Designing a nanobody against a Bacteroidota ester cyclase

A helix-borne tryptophan stands out among the many methionines at this site on an ester cyclase from Bacteroidota. The binder is a nanobody of 121 residues. Every structure and effect described here is predicted, and none comes from measurement.

Target sequence: MKKPLLYLLPLASILWSCGGHDPEHDKMMAEHRTMLAADSARHAGMEQMKQAAQRFYDMWMAGKTDGMEEIVGEKFMSHNPIPGITSTGIQQLKDMIALSSSTFTENKVEDMNMTADGDRVIAHYRWKAVNTGSMGEGMPATNKPIDVYSVDILRFENGKVVEHWGYLEEMKMMQQLGMMPGEDPAAKH

Starting nanobody: QVQLQESGGGLVQPGGSLRLSCAASGFELLQAFKSWVRQAPGEGREWVSTIKRRRNQTYYADSVEGRFTIARDNVKNTLYLLMDSLKSDDTAVYYCARPWGGGGGVLRYYWGQGTQVTVSS

Numbering runs sequentially along each chain and follows no antibody convention. At the start, the nanobody's CDR3 loop reaches that tryptophan, target W60, with a run of glycines at 101–105 followed by V106. CDR2 and framework residues lie against target M139, M171, M179 and M180. Each design is made from, and compared with, the best so far, called the parent sequence. All replacements are in the nanobody.

1. What happens when two CDR3 glycines become acidic, in G101E+G102D? The pair is predicted to diminish binding. The glycines only graze target N80, I82, G166 and E170, and the new design cannot be placed reliably. Burying charge near target E170 or losing flexibility could be costly, but neither replacement can be blamed individually.

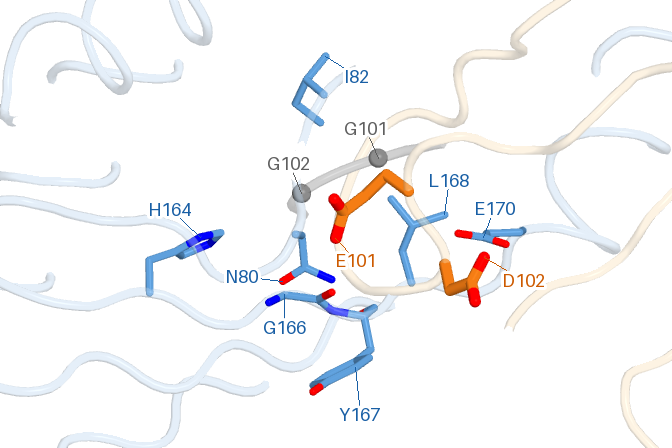
G101E+G102D is laid onto the parent's pose near target N80, I82, G166 and E170, with old side chains gray, new ones orange and target residues blue. Each close-up shows one of several predicted models, with close polar atoms joined by dashes; only those that persist from model to model count as bonds in the text.

2. How does V106F+Y109Q, further along CDR3, fare? This design is less likely to bind, by the model. In the parent sequence, V106 nestles among target W60, I82, M96 and S100, while Y109 lies against target M139 and M174 and shares a backbone hydrogen bond with target M135. No dependable pose emerges, so crowding at 106 and lost hydrophobic surface at 109 remain guesses.

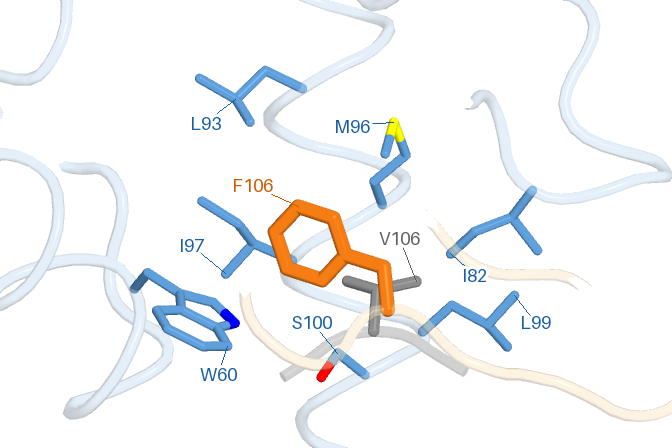
V106F is shown among target W60, I82, M96 and S100.

3. What does G103S+Y109M do in the same loop? It is predicted to be neutral, and the parent sequence stays. Where glycine made only faint contact, S103 hydrogen-bonds to target D152 and H164. M109 still meets target M139 and M174 but loses the backbone bond to M135. A gain may offset a loss, or both may matter little.

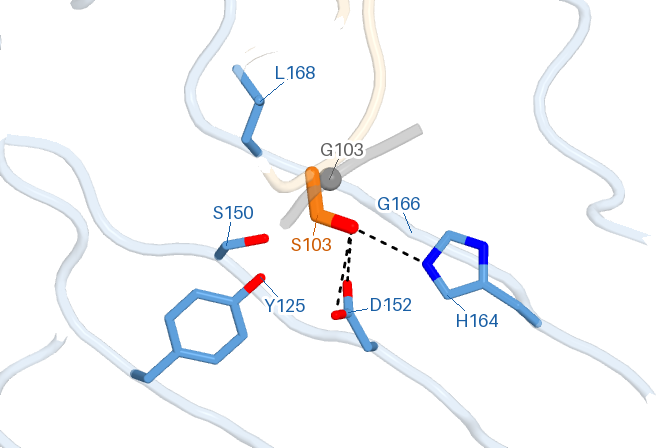
G103S appears with target Y125, D152, H164 and G166.

4. Does G104H, within the glycine run, change the outlook? The modelled interface is about as good as before, so the replacement is not kept. Histidine contacts target Y57, W60, M61, Y125 and W127, but the glycine's backbone hydrogen bonds to W60 and Y125 disappear. Aromatic packing seems to be traded evenly for polar bonding.

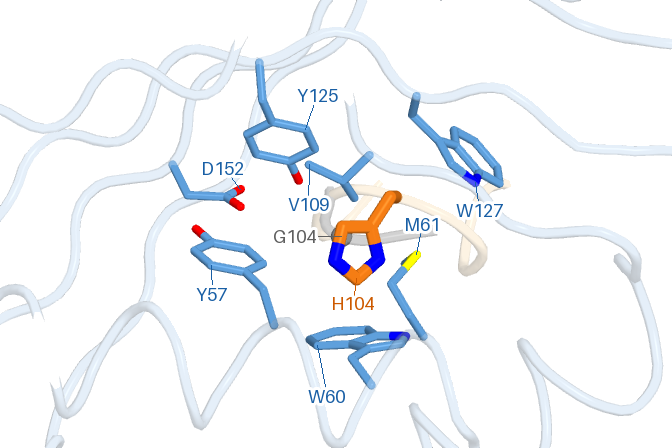
G104H is drawn beside target Y57, W60, Y125 and W127.

5. What if a nearby glycine becomes methionine, in G102M? Predicted binding is essentially unchanged, and the parent sequence stands. Light glycine contacts give way to packing against target W60, N80, I82, M96 and H164, and nanobody R108 gains a hydrogen bond to target T103. There appears to be room here, though the contacts do not explain why filling it brings no benefit.

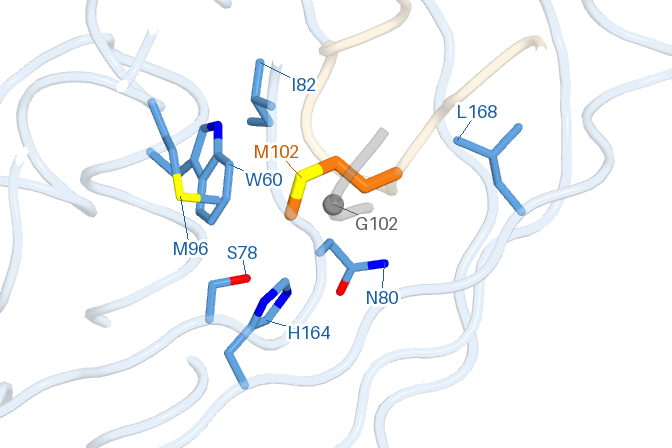
G102M is shown with target W60, N80, I82, M96 and H164.

6. How does an aromatic ring, G102Y, compare with the parent sequence? It is expected neither to help nor to hurt, so glycine stays. Tyrosine reaches the same target residues as methionine, plus G166. In this background, position 102 seems to tolerate large uncharged side chains without rewarding them.

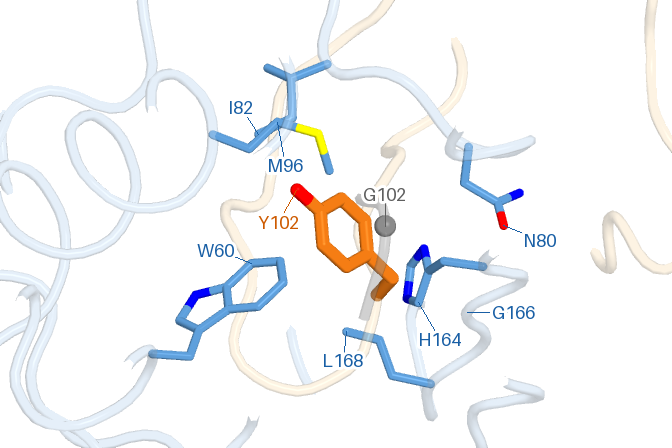
G102Y appears among target W60, I82, H164 and G166.

7. What follows from V106M in CDR3? The design is about as likely to bind, by the model, and is not adopted. Methionine preserves valine's contacts with target W60, I82 and M96 while dropping S100. A flexible hydrophobic chain can apparently do the same job.

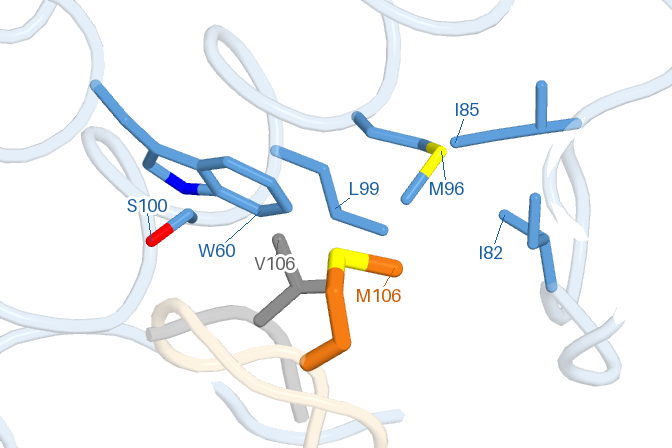
V106M is drawn with target W60, I82, M96 and S100.

8. What is the effect of G101F, at the start of the glycine run? It is predicted to boost binding greatly, and this design becomes the parent sequence. Glycine only brushed the target, whereas phenylalanine rests against target L168, E170, M173 and M174. Nanobody R53 also gains a salt bridge to target E170, and framework W111 reaches target E137 and G138. Covering this largely hydrophobic patch probably outweighs the losses elsewhere, which include the bond from nanobody G104 to target Y125.

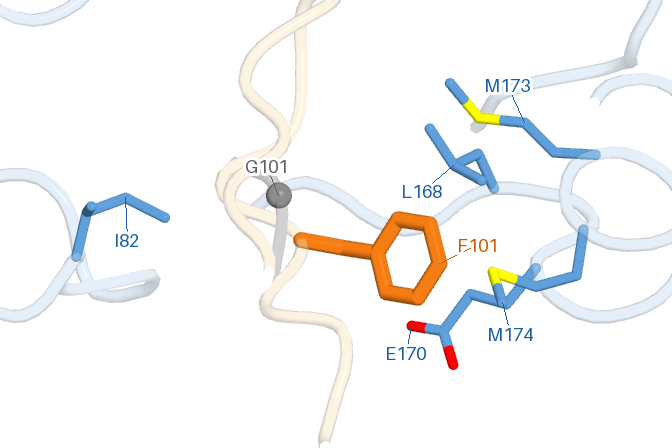
G101F is shown beside target L168, E170, M173 and M174.

9. How does R53K+R108L, spanning CDR2 and CDR3, turn out? The modelled interface deteriorates sharply. Although still positive, K53 scarcely reaches target E170, and the salt bridge is lost. L108 gives up arginine's packing against target L99 and M135 and its hydrogen bonds to target T103 and the S134 backbone. Either replacement, or both, could be responsible.

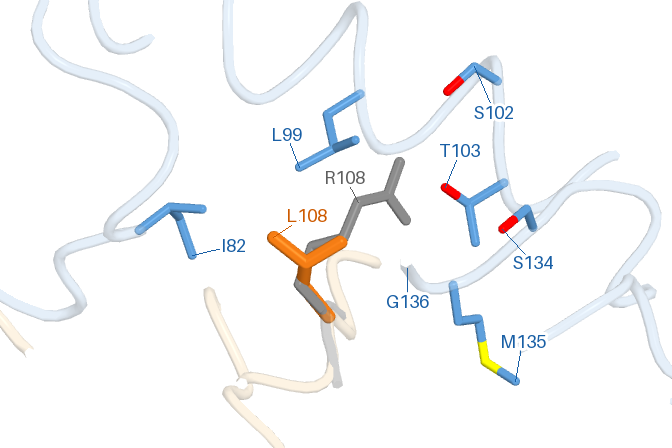
R108L appears with target L99, T103, S134 and M135.

10. What comes of G103P, in the middle of the glycine run? It is expected to hurt considerably. Glycine lightly touched target W60 and G166, while proline presses on target M96 and H164. However, the backbone bonds from nanobody G104 to target W60 and from G105 to target S100 vanish, as does the R53 salt bridge. Since serine was tolerated here in design 3, proline's constrained backbone is the likely problem.

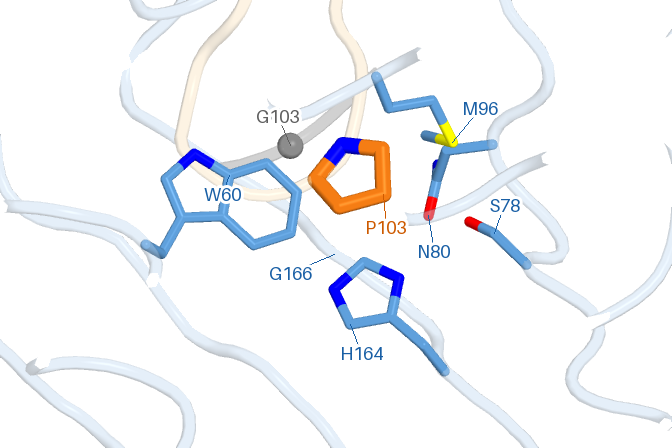
G103P is drawn near target W60, M96, H164 and G166.

11. Where does the CDR3 pair G104L+R108Q lead? It is predicted to be beneficial, and both replacements enter the parent sequence. L104 adds packing against target F56, W60 and H164 while retaining the backbone bonds to target W60 and S100. Q108 keeps contact with target L99 and M135 but lacks arginine's hydrogen bonds. Unlike histidine earlier, leucine adds surface without sacrificing backbone bonding. That is a plausible source of the gain, though the two replacements are not tested apart.

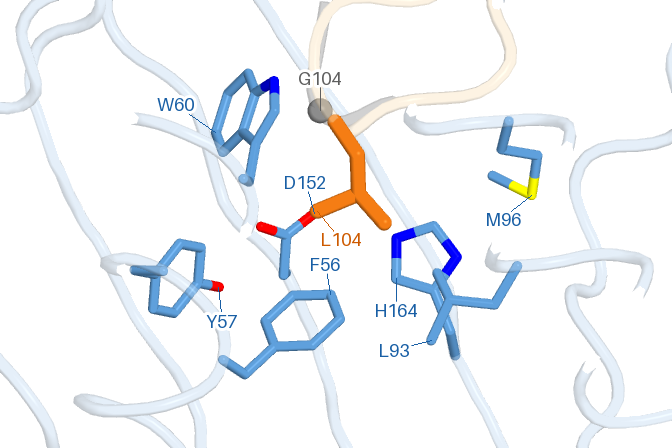
G104L is shown among target F56, W60, M96 and H164.

12. What does Y109P do near the end of CDR3? The design is far less likely to bind, by the model. Proline has no backbone NH, and it loses tyrosine's bond to target M135 and contact with M179, keeping only M139. The nanobody's R53 salt bridge also goes. Design 3 lost the same backbone bond without net harm, so a wider distortion of the loop probably contributes.

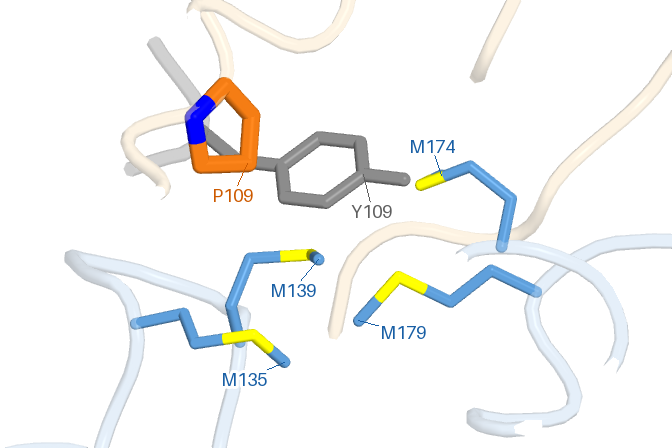
Y109P appears beside target M135, M139, M174 and M179.

13. And L107P+Y109A, in the same stretch? This combination is predicted to be strongly deleterious. In the parent sequence, L107 and Y109 together cover target M135, M139, M173 and M179. The new design has no trustworthy placement, so lost methionine packing and altered loop shape are only possible explanations.

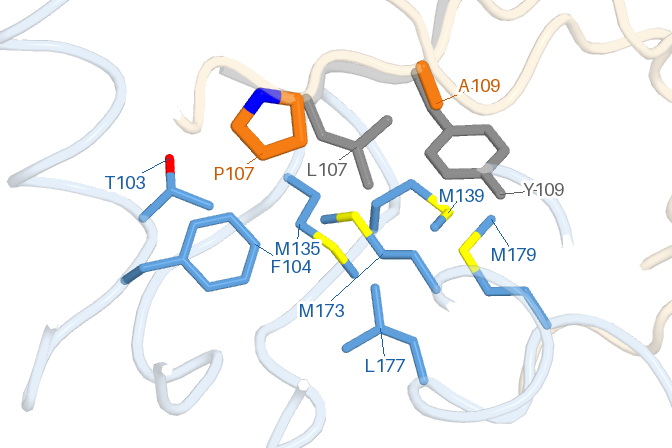
L107P+Y109A is drawn with target M135, M139, M173 and M179.

14. How does exchanging a CDR3 ring for a positive charge, F101R, play out? It is predicted to diminish binding severely. Arginine still touches target L168 and forms a salt bridge with target E170, but contact with M174 is gone and nanobody R53 loses its own bridge to E170. The design seems merely to swap the glutamate's partner while giving up hydrophobic cover.

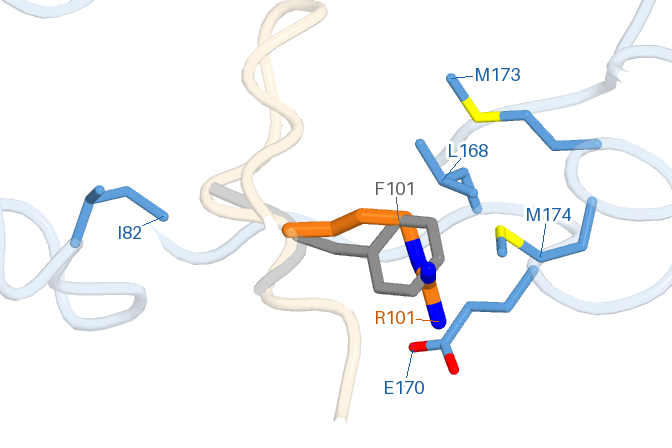
F101R is shown with target L168, E170, M173 and M174.

15. What does L107P do on its own? The modelled interface deteriorates markedly. Proline retains leucine's contacts with target M135 and M173 and adds target F104, so local packing does not explain the result. Elsewhere, nanobody F101 loses target L168, and nanobody L104 loses its backbone bond to target W60, which suggests that the strain spreads along CDR3.

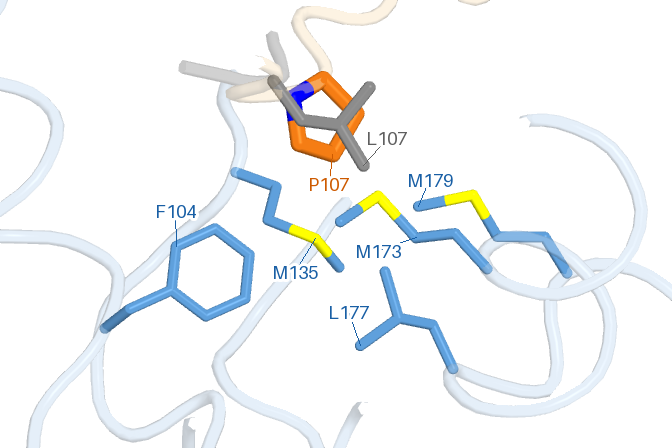
L107P appears among target F104, M135 and M173.

16. What about valine at that position, L107V? The replacement is predicted to be neutral, and leucine is retained. Valine keeps target M173 and exchanges target M135 for F104. A smaller hydrophobic side chain thus seems acceptable, supporting the idea that proline's cost comes through the backbone.

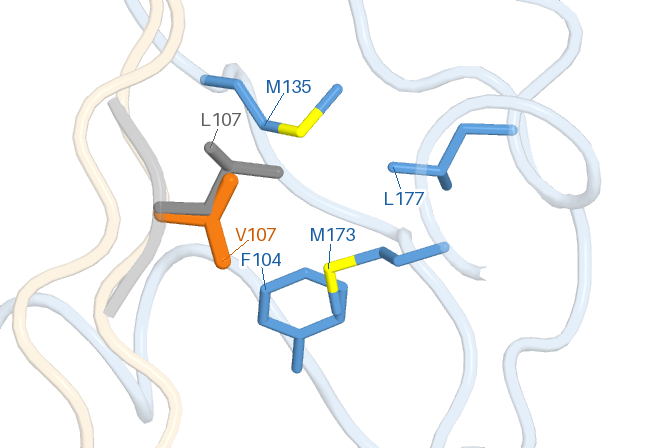
L107V is drawn beside target F104, M135, M173 and L177.

17. What happens in CDR1 with F33V+K34M? The pair is expected to help, and both replacements join the parent sequence. F33 touched target M174, whereas V33 meets both M171 and M174, and framework W47 gains target M139. Position 34 has no stable target contact before or after. The smaller residue at 33 may seat the nanobody better, but an indirect contribution from M34 cannot be excluded.

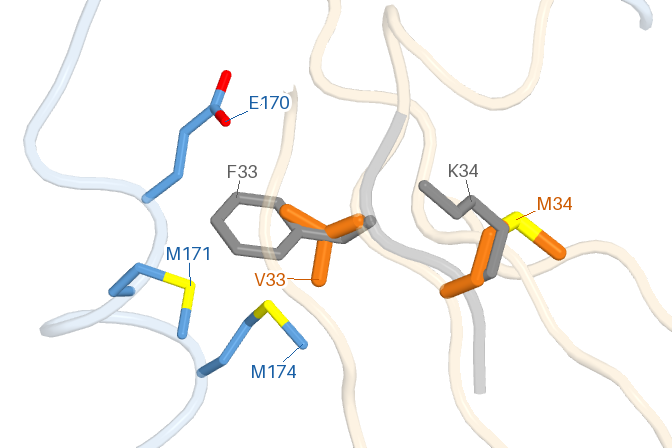
F33V+K34M is shown near target E170, M171 and M174.

18. How does A32Y+G102A, spanning CDR1 and CDR3, fare? By the model, it is much less likely to bind. Neither residue at 32 holds a steady target contact. A102 settles against target I82, which glycine only skimmed, while nanobody V106 loses I82, and framework V2 and W47 lose target P83 and M139 respectively. Larger residues at 102 were tolerated in an earlier parent sequence, so size there is no simple explanation, and an indirect effect of Y32 remains possible.

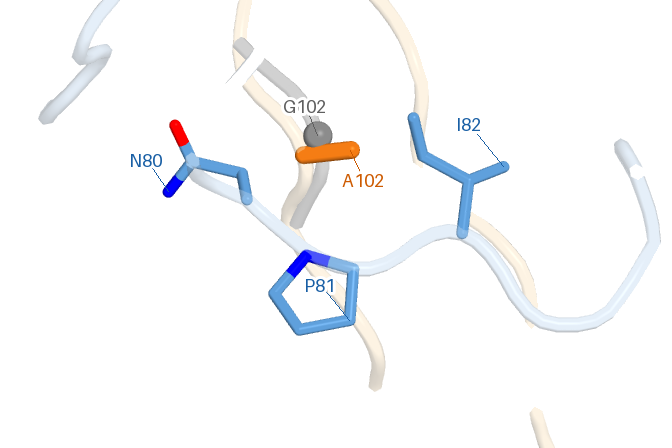
G102A appears with target N80, P81 and I82.

The best overall is design 17, which carries F33V+K34M+G101F+G104L+R108Q. Its interface is modelled with confidence, and it is predicted to be far more likely to bind than the starting nanobody.

Final nanobody: QVQLQESGGGLVQPGGSLRLSCAASGFELLQAVMSWVRQAPGEGREWVSTIKRRRNQTYYADSVEGRFTIARDNVKNTLYLLMDSLKSDDTAVYYCARPWFGGLGVLQYYWGQGTQVTVSS

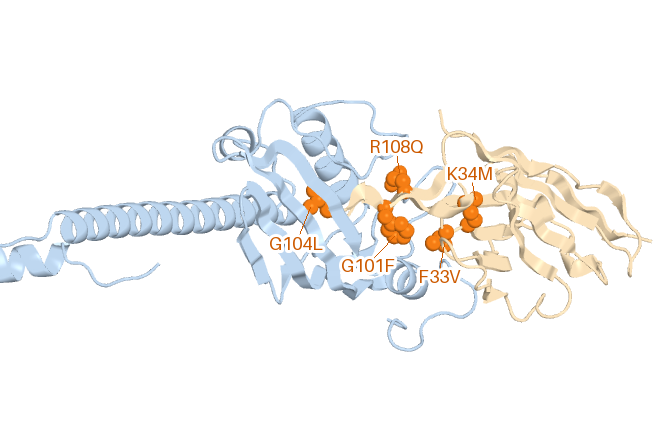
The whole final complex is shown with the target pale blue, the nanobody pale orange and the side chains that differ from the start as orange spheres.

For this target, the predictions favor a CDR3 that covers hydrophobic surface while keeping its backbone hydrogen bonds. The clearest preference is for phenylalanine at nanobody position 101, against target L168, E170 and M174, with nanobody R53 supplying the salt bridge to E170. Leucine at 104 suits target F56, W60 and H164, and the backbone at 104–105 bonds to target W60 and S100. Valine at 33 suits target M171 and M174. The support for these last two comes only from pairs, with Q108 and M34 respectively.

Around this core, the predictions favor nonaromatic hydrophobic side chains: valine or methionine at 106, facing target I82 and M96, and leucine or valine at 107, facing target M173. Tyrosine, or possibly methionine, fits at 109 against target M139. Nanobody W47 and Y59 cover target M180 and P181, and W100 and Y110 meet target P83, though none of these positions is varied. Extra bulk at 102 brings no predicted gain. The choices to avoid are proline at 103, 107 or 109, arginine at 101, the acidic pair at 101–102, and the combinations V106F+Y109Q, R53K+R108L and A32Y+G102A. New contacts count for little in these models when they come at the expense of the loop's existing fit.